# Side-chain swaps in a minibinder against a KfrA N-terminal domain

The surface covered by this binder lies on the KfrA N-terminal DNA-binding domain-containing protein from Rhodospirillales. At one edge is the start of the target chain, including His4, Asp6 and Thr7. Beside it, a helical stretch presents Ala39, Ala40, Gln43, Ala46, Met47 and Leu50, and a further helix adds Leu56 and the polar residues Arg59, Arg60, Gln63 and Asp67.

Target sequence: MARHHDTIEILVTARHLEAQGIRPTTRMVRLALGGGSNAAIAQALAMAELTPLEELIRRRRDQLDLDIANARRALAELEAEQARLDELDDSLAALDKA

The binder is a helical miniprotein of 90 residues. Its first two helices supply most of the contacts, with Trp44 and Phe48 lying against the target's Met47 and Leu56.

Starting binder: SSKRKELIKETVELALEEFKEYREKIEKGEDLEYYRGEIRDFYWALLFMAEEDPELSKKAEEAYKNPSDDVLENLEKNVKLYEELKKKLE

This is the structural model for those sequences.
């Protein structure tokens, strides 16, 4: 079983177990996920003791917002290069018609 | 607090032990994309566990945002950073 479960997925799963009246031990969370690393799950549960889940989500969203902004810039640069190549192709085509 | 410090210490020790298994699997070329995800998440967790150490937290953030393409290299960097945190908790 080689599916990665990130910290937030693990902690949301633990929150659902709690809502069902189930203590979210490493074992119970692993069963609910259908697998995963015991160390990764234990780390995620420890993270929730250190930092509220809502804050962890906020930080992940902030990081994601930055990643999206960077990806948009990279896409715009590729689209500009594509447009530049289209102009050059048109220039070459004009020569063939001459 | 001392309870926060003990929790982080226990978490770091568990991670370092698990990294030994990860190394064996990665060296065999097994499930590299799975381990890439796991290892990146260990960088992310380090941001919070080391937040009281700005230099260590910054190293973890840079590693999280710009991981190497080499999964084994990222694992060994995680090992070094987690060992650094462990020493600071001593």

All structures and outcomes here are computed, so the verdicts reflect predicted interface scores and no measured affinity. Each variant is built on the template, meaning the best design so far, and compared with it. Swapped residues always belong to the binder.

## Thr11 to Asp

Swapping Thr11 for Asp gives a large predicted loss. In the first helix, threonine packs against the target's Gln43, whereas the aspartate variant cannot be placed on the target with confidence. A likely reason is that a carboxylate is costly to shield from water without a positive partner. The template keeps Thr11.

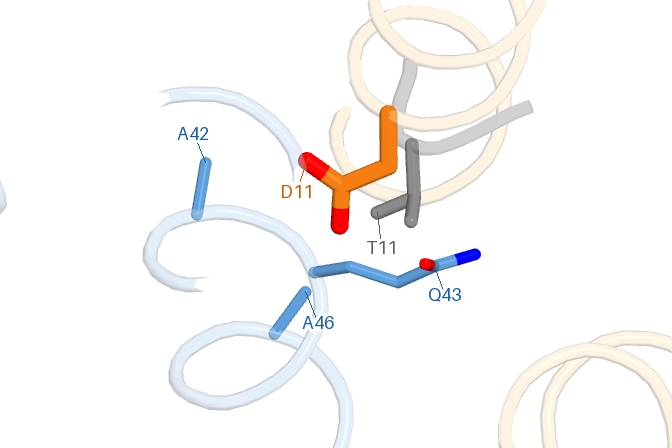
Thr11 to Asp near the target's Ala42, Gln43 and Ala46, with the old side chain in gray, the new one in orange and target residues in blue. These views use one predicted model apiece and draw its polar contacts as dashes; the discussion ignores those that don't recur across predictions.

## Lys65 to Arg

Arginine in place of Lys65 is predicted to strengthen binding. The lysine, in the third helix, only grazes the target's Leu66. Arginine packs against that leucine and forms a salt bridge with the target's Asp67. Since the charge is unchanged, the benefit probably comes from the reach and shape of the guanidinium group, which pairs well with a carboxylate. This variant becomes the template.

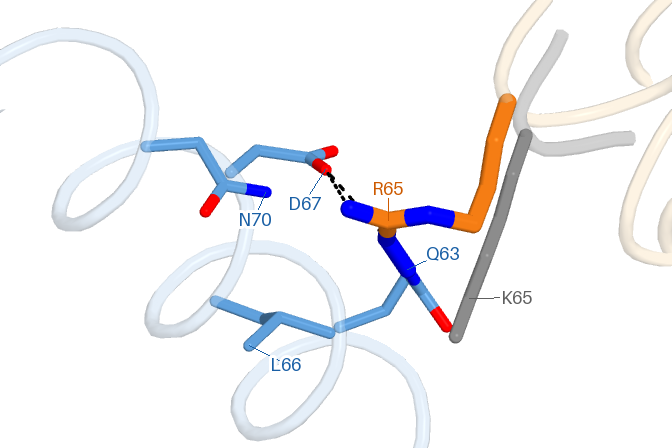
Lys65 to Arg beside the target's Gln63, Leu66, Asp67 and Asn70.

## Glu51 to Trp

With Trp replacing Glu51, the modelled interface deteriorates. This loop glutamate forms a salt bridge with the target's Arg59, while tryptophan finds no lasting partner. Contacts shift elsewhere too, including a new hydrogen bond from the binder's Arg4 to the backbone of the target's Leu50, but the missing ion pair is the simplest explanation. Glu51 stays.

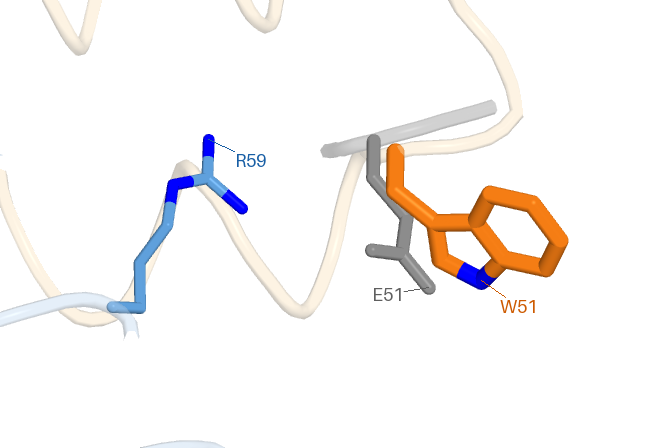
Glu51 to Trp, shown with the target's Arg59.

## Lys3 to Glu

Changing Lys3 to Glu leaves predicted binding about the same. Near the start of the first helix, lysine just brushes the target's Glu49, and glutamate makes no persistent contact. The position seems too peripheral for even a charge reversal to matter. The template is unchanged.

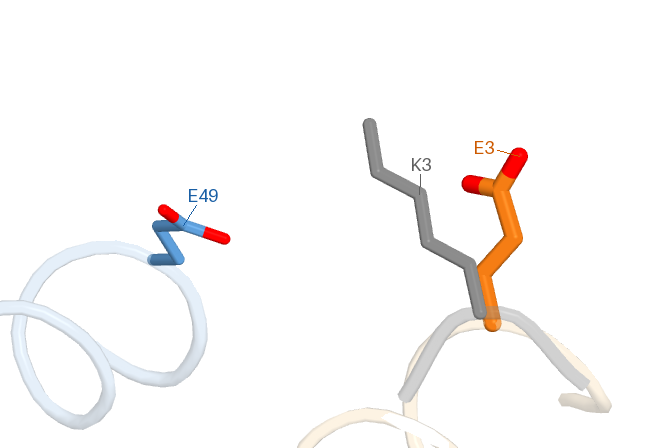
Lys3 to Glu, shown with the target's Glu49.

## Leu7 to Tyr

The Leu7 to Tyr variant is far inferior by the score. Leucine projects from the first helix onto the target's Ala46 and Glu49, and with tyrosine no reliable binding arrangement emerges. The long, rigid ring and its hydroxyl may be hard to accommodate where a compact aliphatic group fits. The swap is dropped.

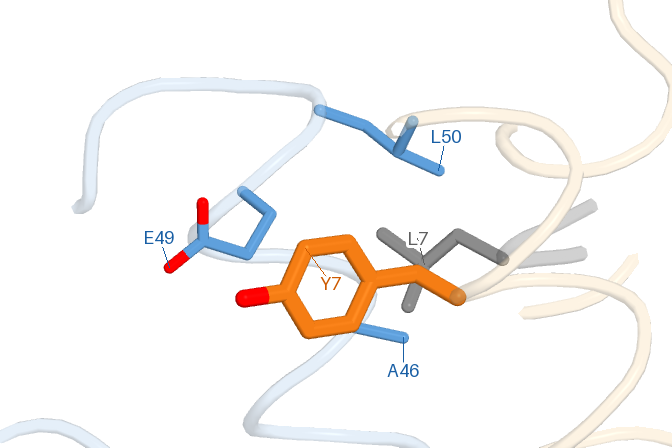
Leu7 to Tyr near the target's Ala46, Glu49 and Leu50.

## Leu7 to Gln

Glutamine at position 7 is predicted to weaken binding greatly. Leucine's packing on the target's Ala46 and Glu49 again gives way to an uncertain placement of the binder. Glutamine is close to leucine in size, so bulk alone is an unlikely explanation, and the site appears to favor a nonpolar tip. Leu7 remains.

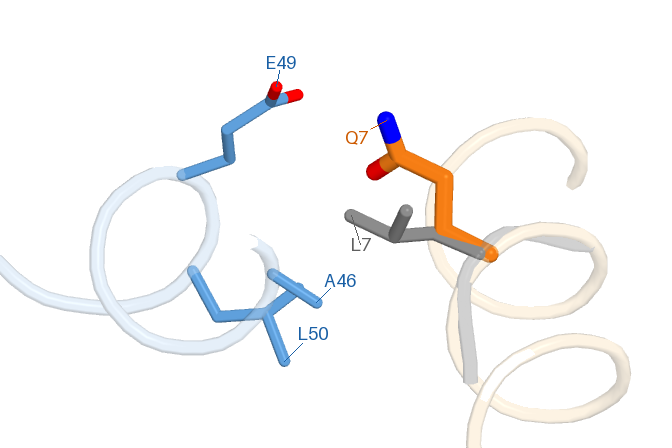
Leu7 to Gln, with the variant laid onto the earlier design's pose, near the target's Ala46, Glu49 and Leu50.

## Asp31 to Met

Replacing Asp31 with Met brings a predicted loss. From the loop before the second helix, aspartate scarcely reaches the target's Met1. Methionine does pack against it, and the binder's Tyr64 gains a hydrogen bond to the target's Arg60. However, the binder's Glu18 loses its hydrogen bond to the target's Ser37, and the binder's Phe42 comes away from the target's Ala39 and Ala40. Contact with a probably mobile chain end seems poor compensation, and Asp31 is retained.

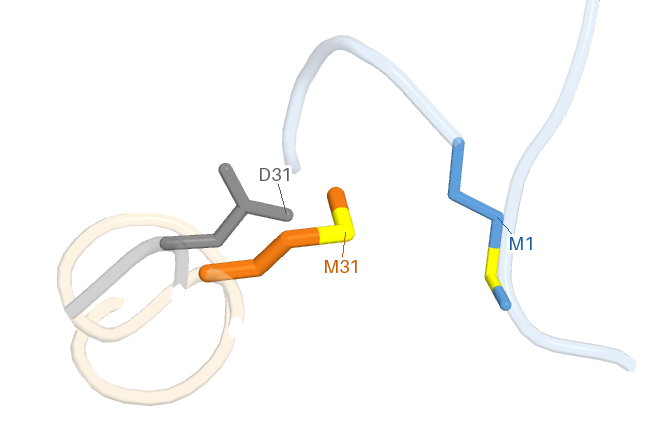
Asp31 to Met, shown with the target's Met1.

## Leu7 to Glu

When Leu7 becomes Glu, the modelled interface deteriorates sharply. The leucine rests on the target's Ala46 and Glu49, but the glutamate variant has no dependable docked position. Repulsion from Glu49 could contribute, although uncharged tyrosine and glutamine also fare badly. The shared cause is more plausibly the loss of a well-fitted hydrophobic side chain, which the template keeps.

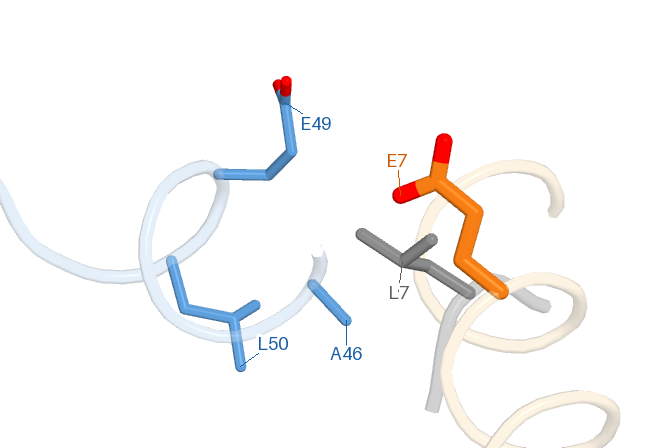
Leu7 to Glu near the target's Ala46, Glu49 and Leu50.

## Asp41 to His

A large predicted loss follows the swap of Asp41 to His. In the second helix, aspartate packs on the target's His4 and Asp6, hydrogen-bonds to the side chain and backbone of Thr7, and forms a salt bridge with Arg60. Histidine keeps contact with His4 and a hydrogen bond to Thr7, and adds one to the backbone of Ala40, but gives up Asp6, the Thr7 backbone and Arg60. These changes do not establish the cause, though a rigid ring may fit awkwardly here. Asp41 stays.

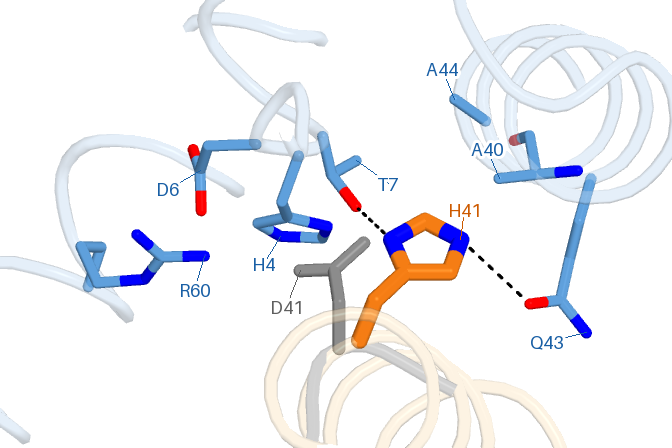
Asp41 to His among the target's His4, Asp6, Thr7, Ala40, Gln43, Ala44 and Arg60.

## Tyr64 to Ile

Isoleucine in place of Tyr64 is predicted to weaken binding severely. Tyrosine extends from the third helix to pack on the target's Gln63, and the isoleucine variant yields no trustworthy complex. A short, branched side chain probably cannot reproduce the ring's reach and flat face. The swap is not carried forward.

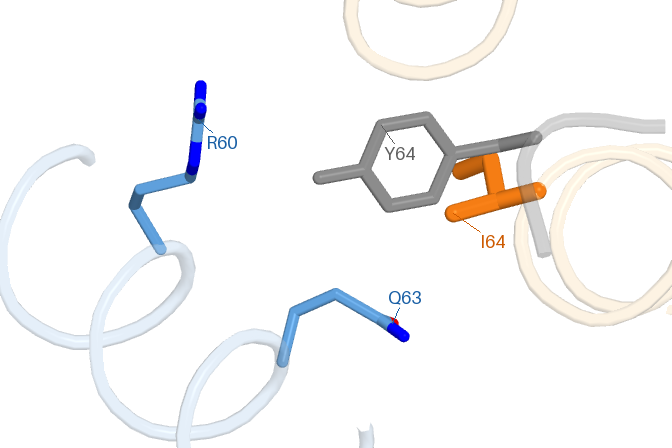
Tyr64 to Ile beside the target's Arg60 and Gln63.

## Ala45 to Gly

Trimming Ala45 to Gly yields a predicted gain. Alanine, in the second helix, packs on the target's Gln43 and Met47, which glycine touches only lightly. Reduced contact does not itself explain an improvement, and glycine usually costs helix stability. One possibility is that removing the methyl group relieves crowding and lets neighboring side chains settle. The new template carries both Gly45 and Arg65.

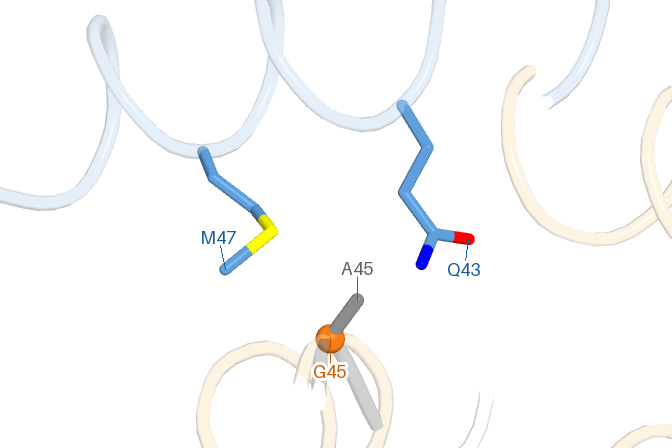
Ala45 to Gly facing the target's Gln43 and Met47.

## Glu38 to Phe

By the score, the Glu38 to Phe variant is greatly inferior. Glutamate, in the second helix, hydrogen-bonds to the target's His4. Phenylalanine packs on His4, Ser37 and Ala40 but cannot make that bond. The backbone bond from the binder's Gly37 to His4 also disappears, while the binder's Leu14 and Glu18 gain contacts with the target's Ala39. The extra packing apparently does not make up for disturbing the polar arrangement around His4. Glu38 is kept.

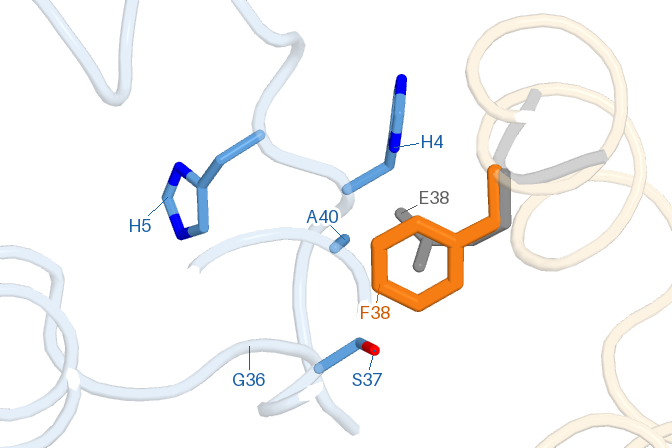
Glu38 to Phe among the target's His4, His5, Gly36, Ser37 and Ala40.

## Phe48 to Ile

Exchanging Phe48 for Ile makes no appreciable difference by the score. From the second helix, both side chains pack on the target's Met47, Leu56 and Arg59, and isoleucine also reaches Leu50. This patch seems to accept hydrophobic bulk without requiring a ring. The hydrogen bond from the binder's Asp41 to the target's Thr7 gives way to one with His4, at no evident net cost. The template retains Phe48.

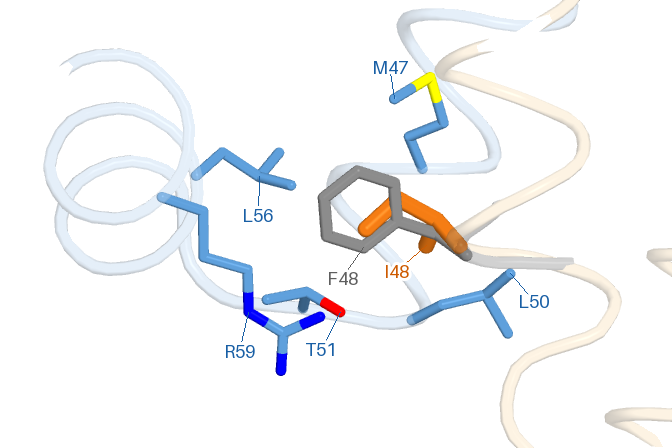
Phe48 to Ile against the target's Met47, Leu50, Thr51, Leu56 and Arg59.

## Tyr64 to Leu

Leucine at position 64 is predicted to weaken binding. Tyrosine's packing on the target's Gln63 is lost, and leucine establishes no stable contact of its own. The binder's Asp41 again trades a hydrogen bond to the target's Thr7 for one to His4. Together with the isoleucine variant, this suggests that hydrophobicity cannot stand in for tyrosine's length and shape. Tyr64 remains.

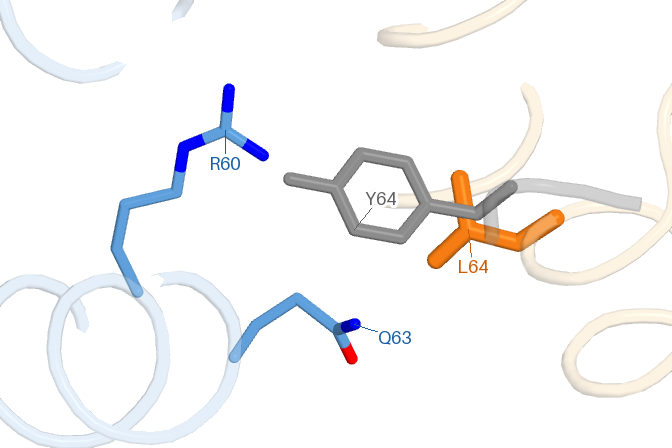
Tyr64 to Leu beside the target's Arg60 and Gln63.

## Asp41 to Lys

With Asp41 swapped to Lys, the modelled interface holds roughly level. Aspartate's bonds to the target's Thr7 and Arg60 vanish, and lysine instead packs on His4 and Ala40 and hydrogen-bonds to the backbone of His5. The binder's first helix gains contacts with the target's Ala39 and Leu50, while the binder's Trp44 leaves Ile8 and Leu56 and its Gly37 loses the bond to His4.

The Arg60 salt bridge therefore appears replaceable, and its loss alone is unlikely to explain the histidine result. Flexible lysine may find an alternative fit that a ring cannot. The template keeps Asp41.

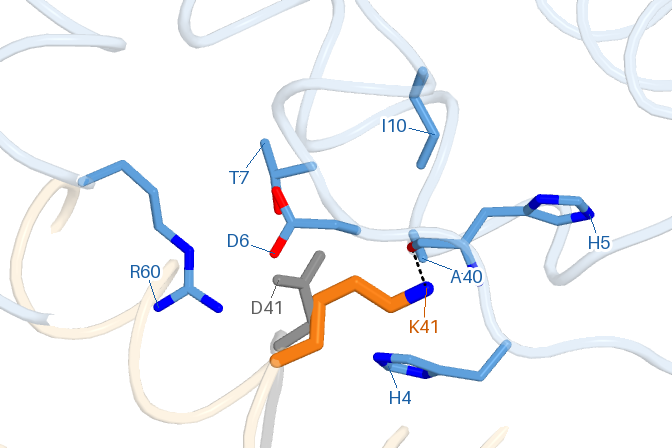
Asp41 to Lys among the target's His4, His5, Asp6, Thr7, Ile10, Ala40 and Arg60.

## Arg4 to Gln

Predicted binding is essentially unchanged when Arg4 becomes Gln. Both side chains pack from the first helix onto the target's Leu50, suggesting that the contact relies on their carbon stems more than on charge. Arg4 stays.

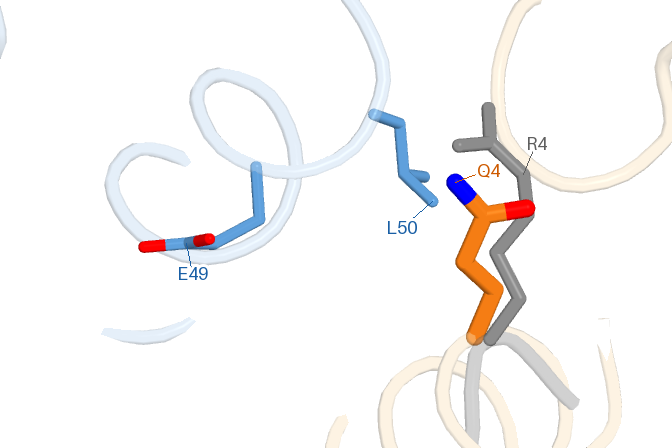
Arg4 to Gln near the target's Glu49 and Leu50.

## The resulting design

The best design combines Lys65 to Arg with Ala45 to Gly. It is far superior to the starting binder by the score, and its interface is predicted with confidence.

Final binder: SSKRKELIKETVELALEEFKEYREKIEKGEDLEYYRGEIRDFYWGLLFMAEEDPELSKKAEEAYRNPSDDVLENLEKNVKLYEELKKKLE

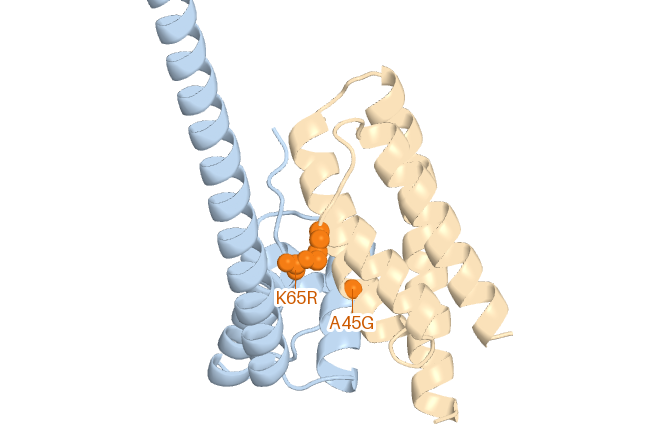
The whole final complex, with the target in pale blue, the binder in pale orange and the side chains that differ from the start as orange spheres.

## What this target wants from a binder

The predictions favor a hydrophobic center with well-matched polar edges. The binder's Trp44, Phe42 and Phe48 cover the target around Gln43, Met47 and Leu56, although only position 48 is varied, and isoleucine serves about equally well there. At position 45, glycine is preferred to alanine. The first helix does best with leucine at position 7, against the target's Ala46 and Glu49, and threonine at position 11, against Gln43.

Around this center, the models favor the binder's Glu38 hydrogen-bonding to the target's His4, Glu51 pairing with Arg59, Tyr64 lying on Gln63, and Arg65 reaching Leu66 and Asp67. Binder position 41 accepts aspartate or lysine, and positions 3 and 4 tolerate the swaps tried.

The predictions argue against polar or aromatic replacements for Leu7, aspartate at position 11, histidine at 41 and branched aliphatic residues at 64. They also disfavor exchanging the acidic residues at 31, 38 and 51 for large hydrophobic ones, even where that creates new packing.